# Mutating a minibinder against a Pseudomonas phage tail assembly protein

The target is a phage tail assembly protein from Pseudomonas, possibly a single domain of it.

Target sequence: MSKPAPKFLTLTAENVTVRLSKTTTLNGVDQATITLRAPTVKDIRSAGQTSDGDDAQREMNLFASLADVGVKDLEGLTYKDYNRVATGYNFLVQDDEL

Starting binder: HRMIRRLRRVRRRLARAVARLEAAGTEGSAAAADALSQGQFALSRANLSLNLYDEYGVKNRAYIATILRSGRRRIRALERELA

All structures and binding outcomes here are computational estimates, and none has been measured.

## Round 1: Aspartate in place of Asn60

The starting binder is the first parent sequence. Its loop residue Asn60 grazes the target's Tyr89, Asn90, Val93 and Asp95. What does aspartate do here?

Prediction: The variant ranks lower. Asp60 rests against the target's Val93 and Gln94, but binder Arg61 loses its hold on Asp95, including their salt bridge. A negative charge so near the target's aspartate may be unwelcome.

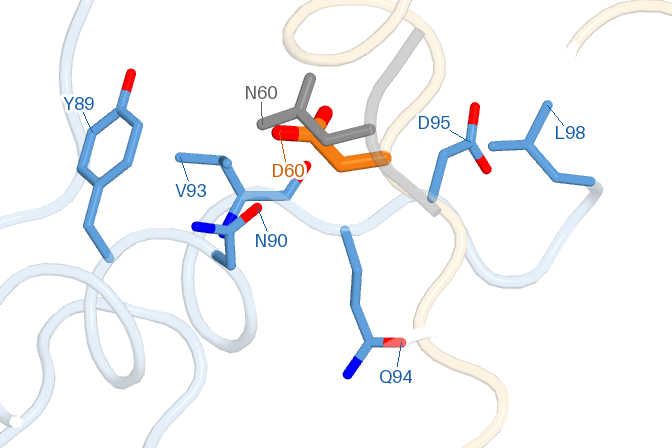
Aspartate in place of Asn60, with the old side chain gray, the new one orange, and target residues including Val93, Gln94 and Asp95 blue. Throughout, dashed lines are the polar contacts of just the one model drawn; some don't hold up in repeat predictions, and the text doesn't count them.

## Round 2: Serine in place of Leu52, tyrosine in place of Val58

Binder Leu52, in helix 2, lies against the target's Thr87 and Asn90, while loop residue Val58 meets its Asn90, Phe91 and Gln94. How do serine at 52 and tyrosine at 58 fare?

Prediction: Together they are expected to reduce affinity. The binder cannot be placed reliably, so the new contacts are unknown. Lost nonpolar packing or crowding by the ring could be responsible.

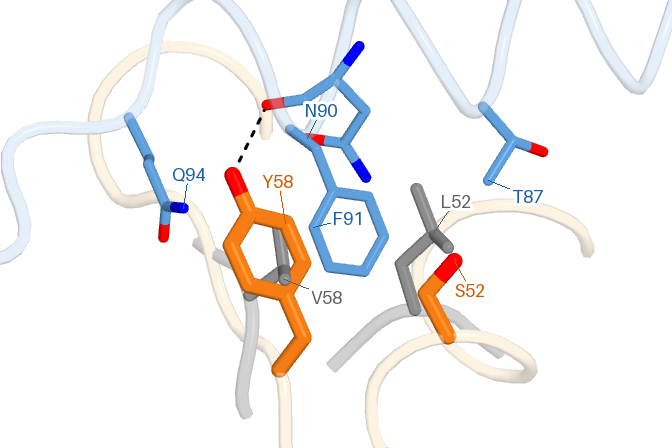
Serine in place of Leu52 and tyrosine in place of Val58, with target Thr87, Asn90, Phe91 and Gln94.

## Round 3: Tyrosine in place of Arg45

Arg45, in binder helix 2, forms a salt bridge with the target's Glu59 and a hydrogen bond to its Asn83. What happens with tyrosine?

Prediction: This mutation is predicted to be strongly deleterious, and no dependable binding arrangement emerges. A neutral ring cannot pair charges with Glu59, which probably contributes.

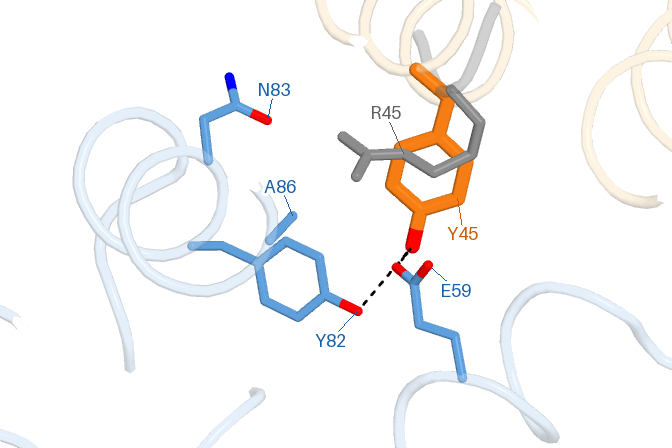
Tyrosine in place of Arg45, with target Glu59, Tyr82, Asn83 and Ala86.

## Round 4: Glutamine in place of Ala42

Binder Ala42, also in helix 2, has no consistent contact with the target. What does glutamine change?

Prediction: The design ranks higher and becomes the parent sequence. Gln42 touches and hydrogen-bonds to target Asp55, apparently reaching where alanine cannot. Binder Gln38 also engages the target's Asp54 and the backbone of Asp55, while binder Ser70 gives up its bond to Asp55.

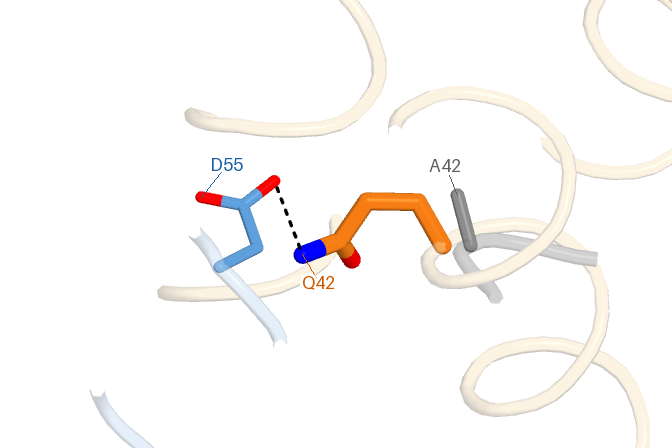
Glutamine in place of Ala42, with target Asp55.

## Round 5: Phenylalanine in place of Lys59

In the binder's loop, the backbone of Lys59 hydrogen-bonds to the backbone of target Asp95. How does phenylalanine compare?

Prediction: It is expected to enhance affinity and is carried forward. The backbone bond stays, Phe59 now leans on Asp95, and binder Asn60 gains a hydrogen bond to target Asn90. A nonpolar side chain may suit this loop better than lysine.

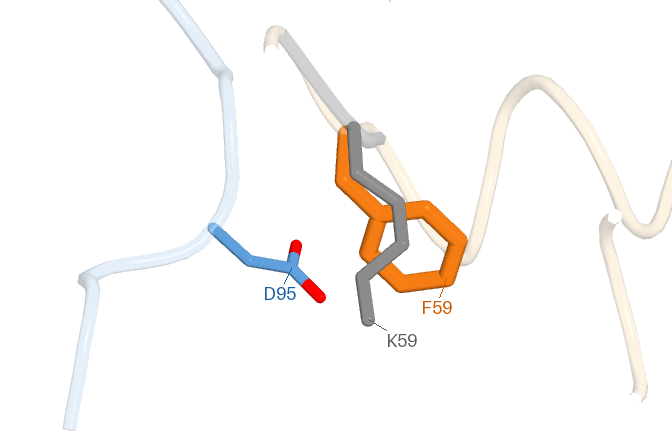
Phenylalanine in place of Lys59, with target Asp95.

## Round 6: Leucine in place of Phe59, glycine in place of Asn60

Binder Phe59 contacts target Asp95, and its neighbor Asn60 bonds to target Asn90. What if they become leucine and glycine, respectively?

Prediction: The pair is predicted to be beneficial, and both join the parent sequence. Leu59 keeps the backbone bond, while Gly60 only brushes the target. Elsewhere, binder Arg45 gains a hydrogen bond to target Tyr79, and binder Ala62 and Tyr63 settle against target Val93 and Glu59, respectively. The loop may sit more comfortably, though this round cannot credit either mutation alone.

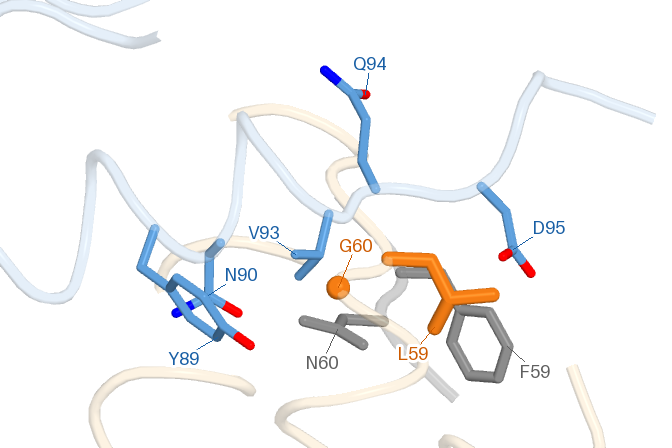
Leucine in place of Phe59 and glycine in place of Asn60, with target Asn90, Val93, Gln94 and Asp95.

## Round 7: Asparagine in place of Gly60

Binder Gly60 skims the target's Asn90, Val93 and Gln94. What happens when asparagine returns while Leu59 stays?

Prediction: The reversal ranks lower, so glycine remains. Asn60 recovers its bond to Asn90, but binder Arg45 loses target Tyr79 and binder Ala62 loses target Val93. This isolates a contribution from glycine, whose small size or backbone freedom may let other residues approach the target.

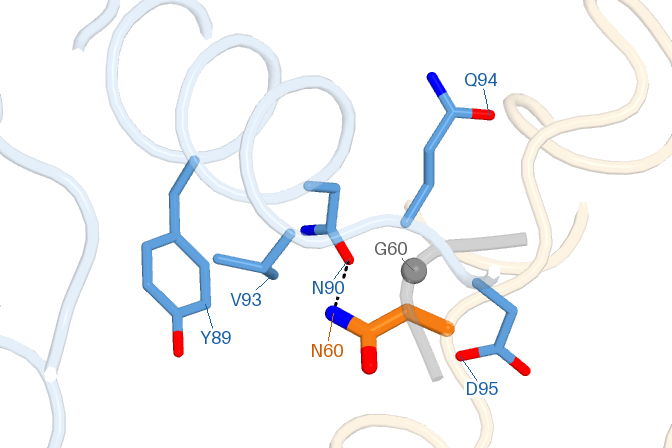
Asparagine in place of Gly60, with target Asn90, Val93 and Gln94.

## Round 8: Aspartate in place of Glu55

Glu55, in binder helix 2, lies along target Lys3 and forms a salt bridge with it. What is the effect of aspartate?

Prediction: Affinity is expected to fall. The new aspartate only grazes the target's Met1 and Lys3, and the salt bridge disappears. It has the same charge but is one carbon shorter, so reach is the likely problem.

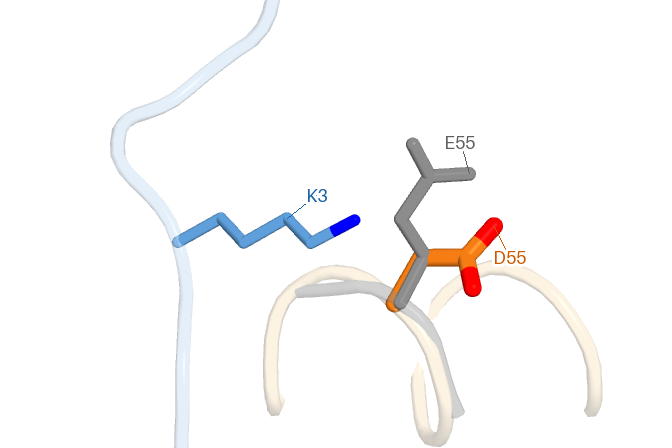
Aspartate in place of binder Glu55, with target Lys3.

## Round 9: Isoleucine in place of Ala62

Ala62, in binder helix 3, sits against target Val93. How does the larger isoleucine do?

Prediction: The mutation is predicted to be deleterious. Ile62 still meets Val93, but binder Tyr63 no longer rests against target Glu59. The branched side chain may nudge the helix out of position.

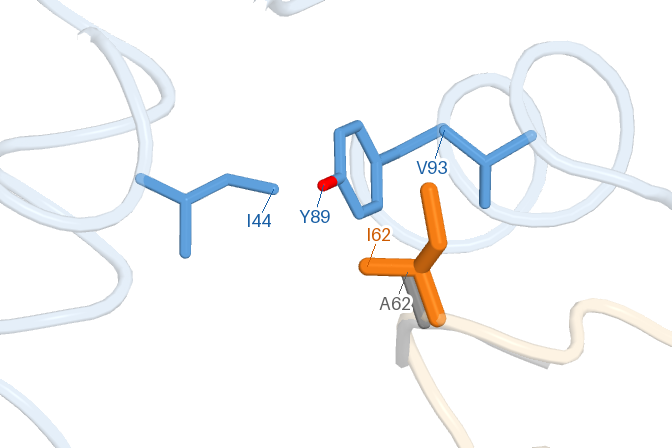
Isoleucine in place of Ala62, with target Ile44, Tyr89 and Val93.

## Round 10: Lysine in place of Leu59

Binder Leu59 holds target Asp95 through a bond between their backbones. Does going back to lysine matter?

Prediction: Lysine ranks lower, and leucine stays. The backbone bond persists, so the contacts do not explain the difference, although the result agrees with the nonpolar preference suggested in round 5.

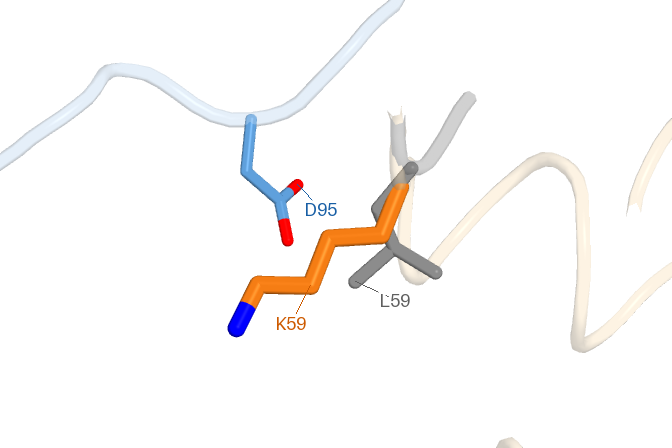
Lysine in place of Leu59, with target Asp95.

## Round 11: Asparagine in place of Arg61

Arg61, in binder helix 3, presses against target Asp95 and forms a salt bridge with it. What follows from an uncharged asparagine?

Prediction: The change is predicted to be neutral, and the parent sequence keeps arginine. Asn61 still touches Asp95 and makes a hydrogen bond to it, which may compensate for the salt bridge.

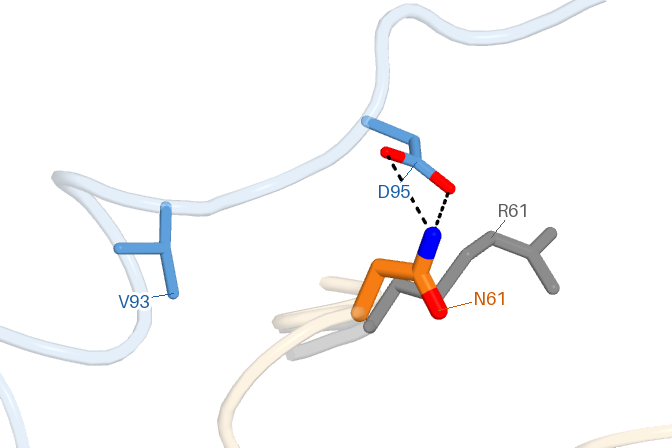
Asparagine in place of Arg61, with target Val93 and Asp95.

## Round 12: Tyrosine in place of Phe41

Phe41, in binder helix 2, lies across the target's Asp55, Ala56 and Glu59. What difference does tyrosine's hydroxyl make?

Prediction: It is expected to reduce affinity sharply. Tyr41 keeps those contacts and adds a hydrogen bond to Glu59, while binder Ala62 loses target Val93. The contacts hardly account for so large a drop, though stripping water from the hydroxyl might cost more than the new bond repays.

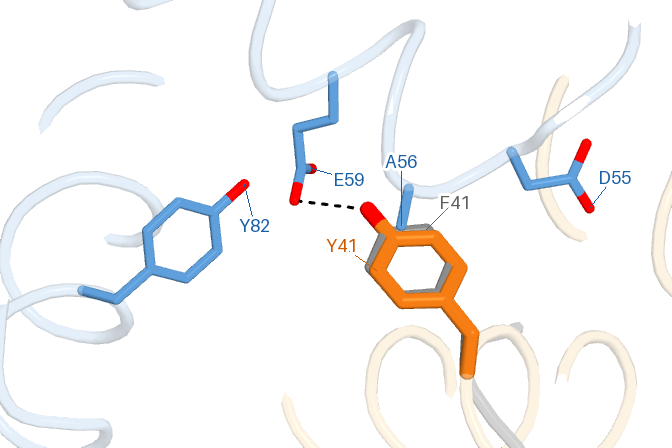
Tyrosine in place of Phe41, with target Asp55, Ala56, Glu59 and Tyr82.

## Round 13: Tyrosine in place of Arg74

In the parent sequence, Arg74 of helix 3 hydrogen-bonds to the backbone of target Gly53 and forms a salt bridge with target Asp55. How does tyrosine fare?

Prediction: The variant ranks far lower. Tyr74 finds no lasting contact, and binder Gln38 and Phe41 both lose touch with Asp55. New hydrogen bonds from binder Ser44 and Ser70 evidently do not compensate. Arginine's long, positive side chain probably anchors this acidic stretch.

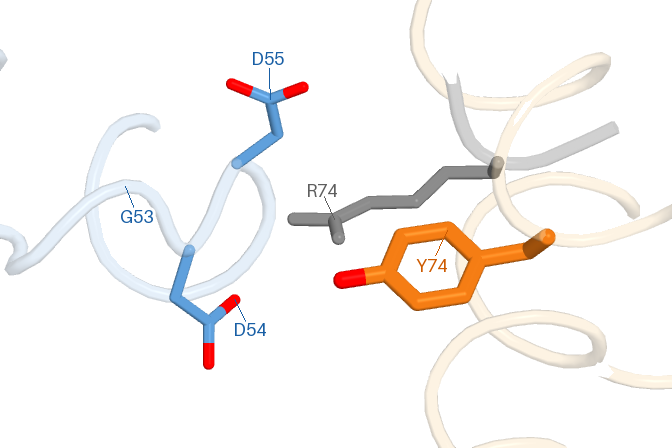
Tyrosine in place of Arg74, with target Gly53, Asp54 and Asp55.

## Round 14: Asparagine in place of Phe41, threonine in place of Arg45

Binder Phe41 covers the target's Asp55, Ala56 and Glu59, while binder Arg45 bonds with the target's Glu59, Tyr79 and Asn83. What do asparagine at 41 and threonine at 45 bring?

Prediction: The combination is predicted to be highly deleterious, leaving the binder's placement uncertain. These smaller residues probably sacrifice both ring packing and charge pairing, but their effects cannot be separated.

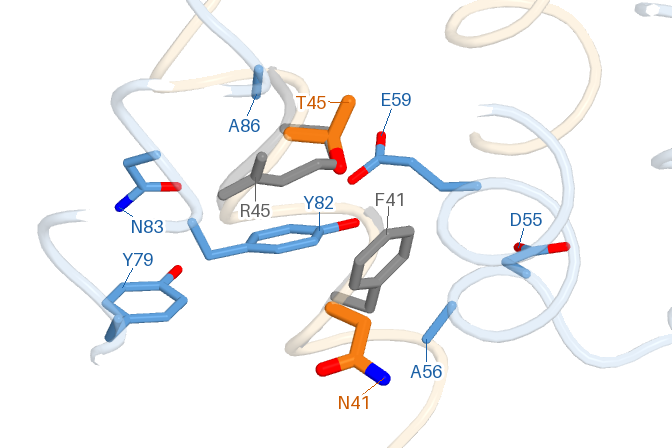
Asparagine in place of Phe41 and threonine in place of Arg45, overlaid on the parent's pose, with target Asp55, Ala56, Glu59, Tyr79 and Asn83.

## Round 15: Lysine in place of Phe41, phenylalanine in place of Ala62

Binder Phe41 meets target Ala56 and the acidic Asp55 and Glu59, while binder Ala62 touches target Val93. What about lysine at 41 with phenylalanine at 62?

Prediction: A large loss of affinity is expected, and the modelled complex is too uncertain to read. Lysine lacks the ring's flat surface and phenylalanine may crowd position 62, so either could contribute.

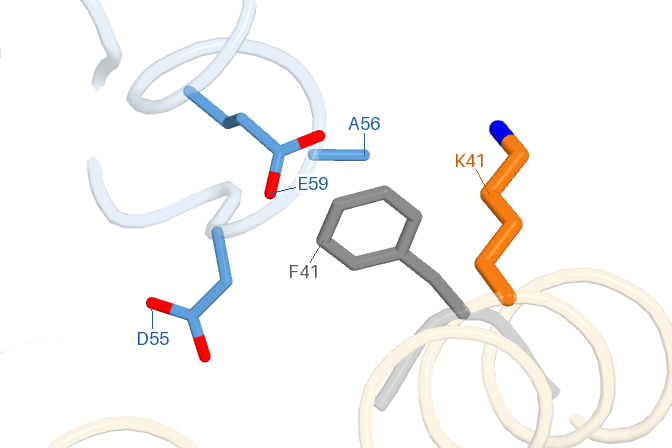
Lysine in place of Phe41, with target Asp55, Ala56 and Glu59.

## Round 16: Glycine in place of Phe41

The ring of binder Phe41 rests on the target's Asp55, Ala56 and Glu59. What happens with glycine, which has no side chain?

Prediction: This design ranks far lower. Gly41 makes no stable contact, and binder Gln42 and Arg45 lose their hydrogen bonds to target Asp55 and Tyr79, respectively. The ring likely helps position its neighbors as well as providing packing.

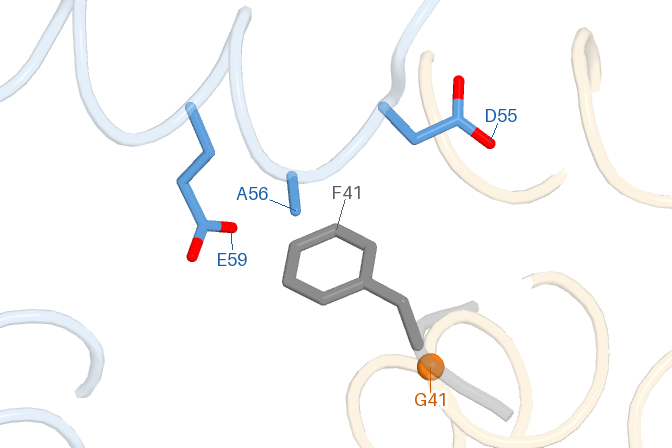
Glycine in place of Phe41, with target Asp55, Ala56 and Glu59.

## The design and its interface

The highest-ranked design is the parent sequence from round 6, which ranks far above the start. It carries glutamine in place of Ala42, leucine in place of Lys59 and glycine in place of Asn60.

Final binder: HRMIRRLRRVRRRLARAVARLEAAGTEGSAAAADALSQGQFQLSRANLSLNLYDEYGVLGRAYIATILRSGRRRIRALERELA

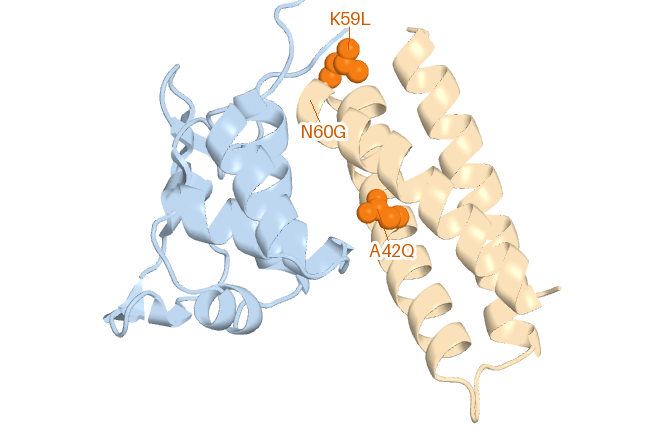
The whole complex, with the target pale blue, the binder pale orange and side chains that differ from the start as orange spheres.

## What the target wants from a binder

Around the target's acidic Asp55 and Glu59, the predictions favor a nonpolar ring flanked by long polar or positive side chains: binder Phe41, Gln42, Arg45 and Arg74. The steepest predicted losses all involve position 41, 45 or 74, and even tyrosine is a poor substitute for Phe41.

Near the target's Val93 and Asp95, they favor a nonpolar residue at binder position 59, glycine at 60 and a small alanine at 62. Position 61 accepts either arginine or asparagine as a partner for Asp95. Toward target Lys3, they prefer the reach of glutamate at binder position 55.

The predictions argue against shortening that glutamate, adding bulk at 60 or 62, or exchanging Leu52 and Val58 together for serine and tyrosine. They also discourage judging a mutation by a new hydrogen bond alone: Tyr41 and Asn60 each add one, yet lose contacts elsewhere and rank lower.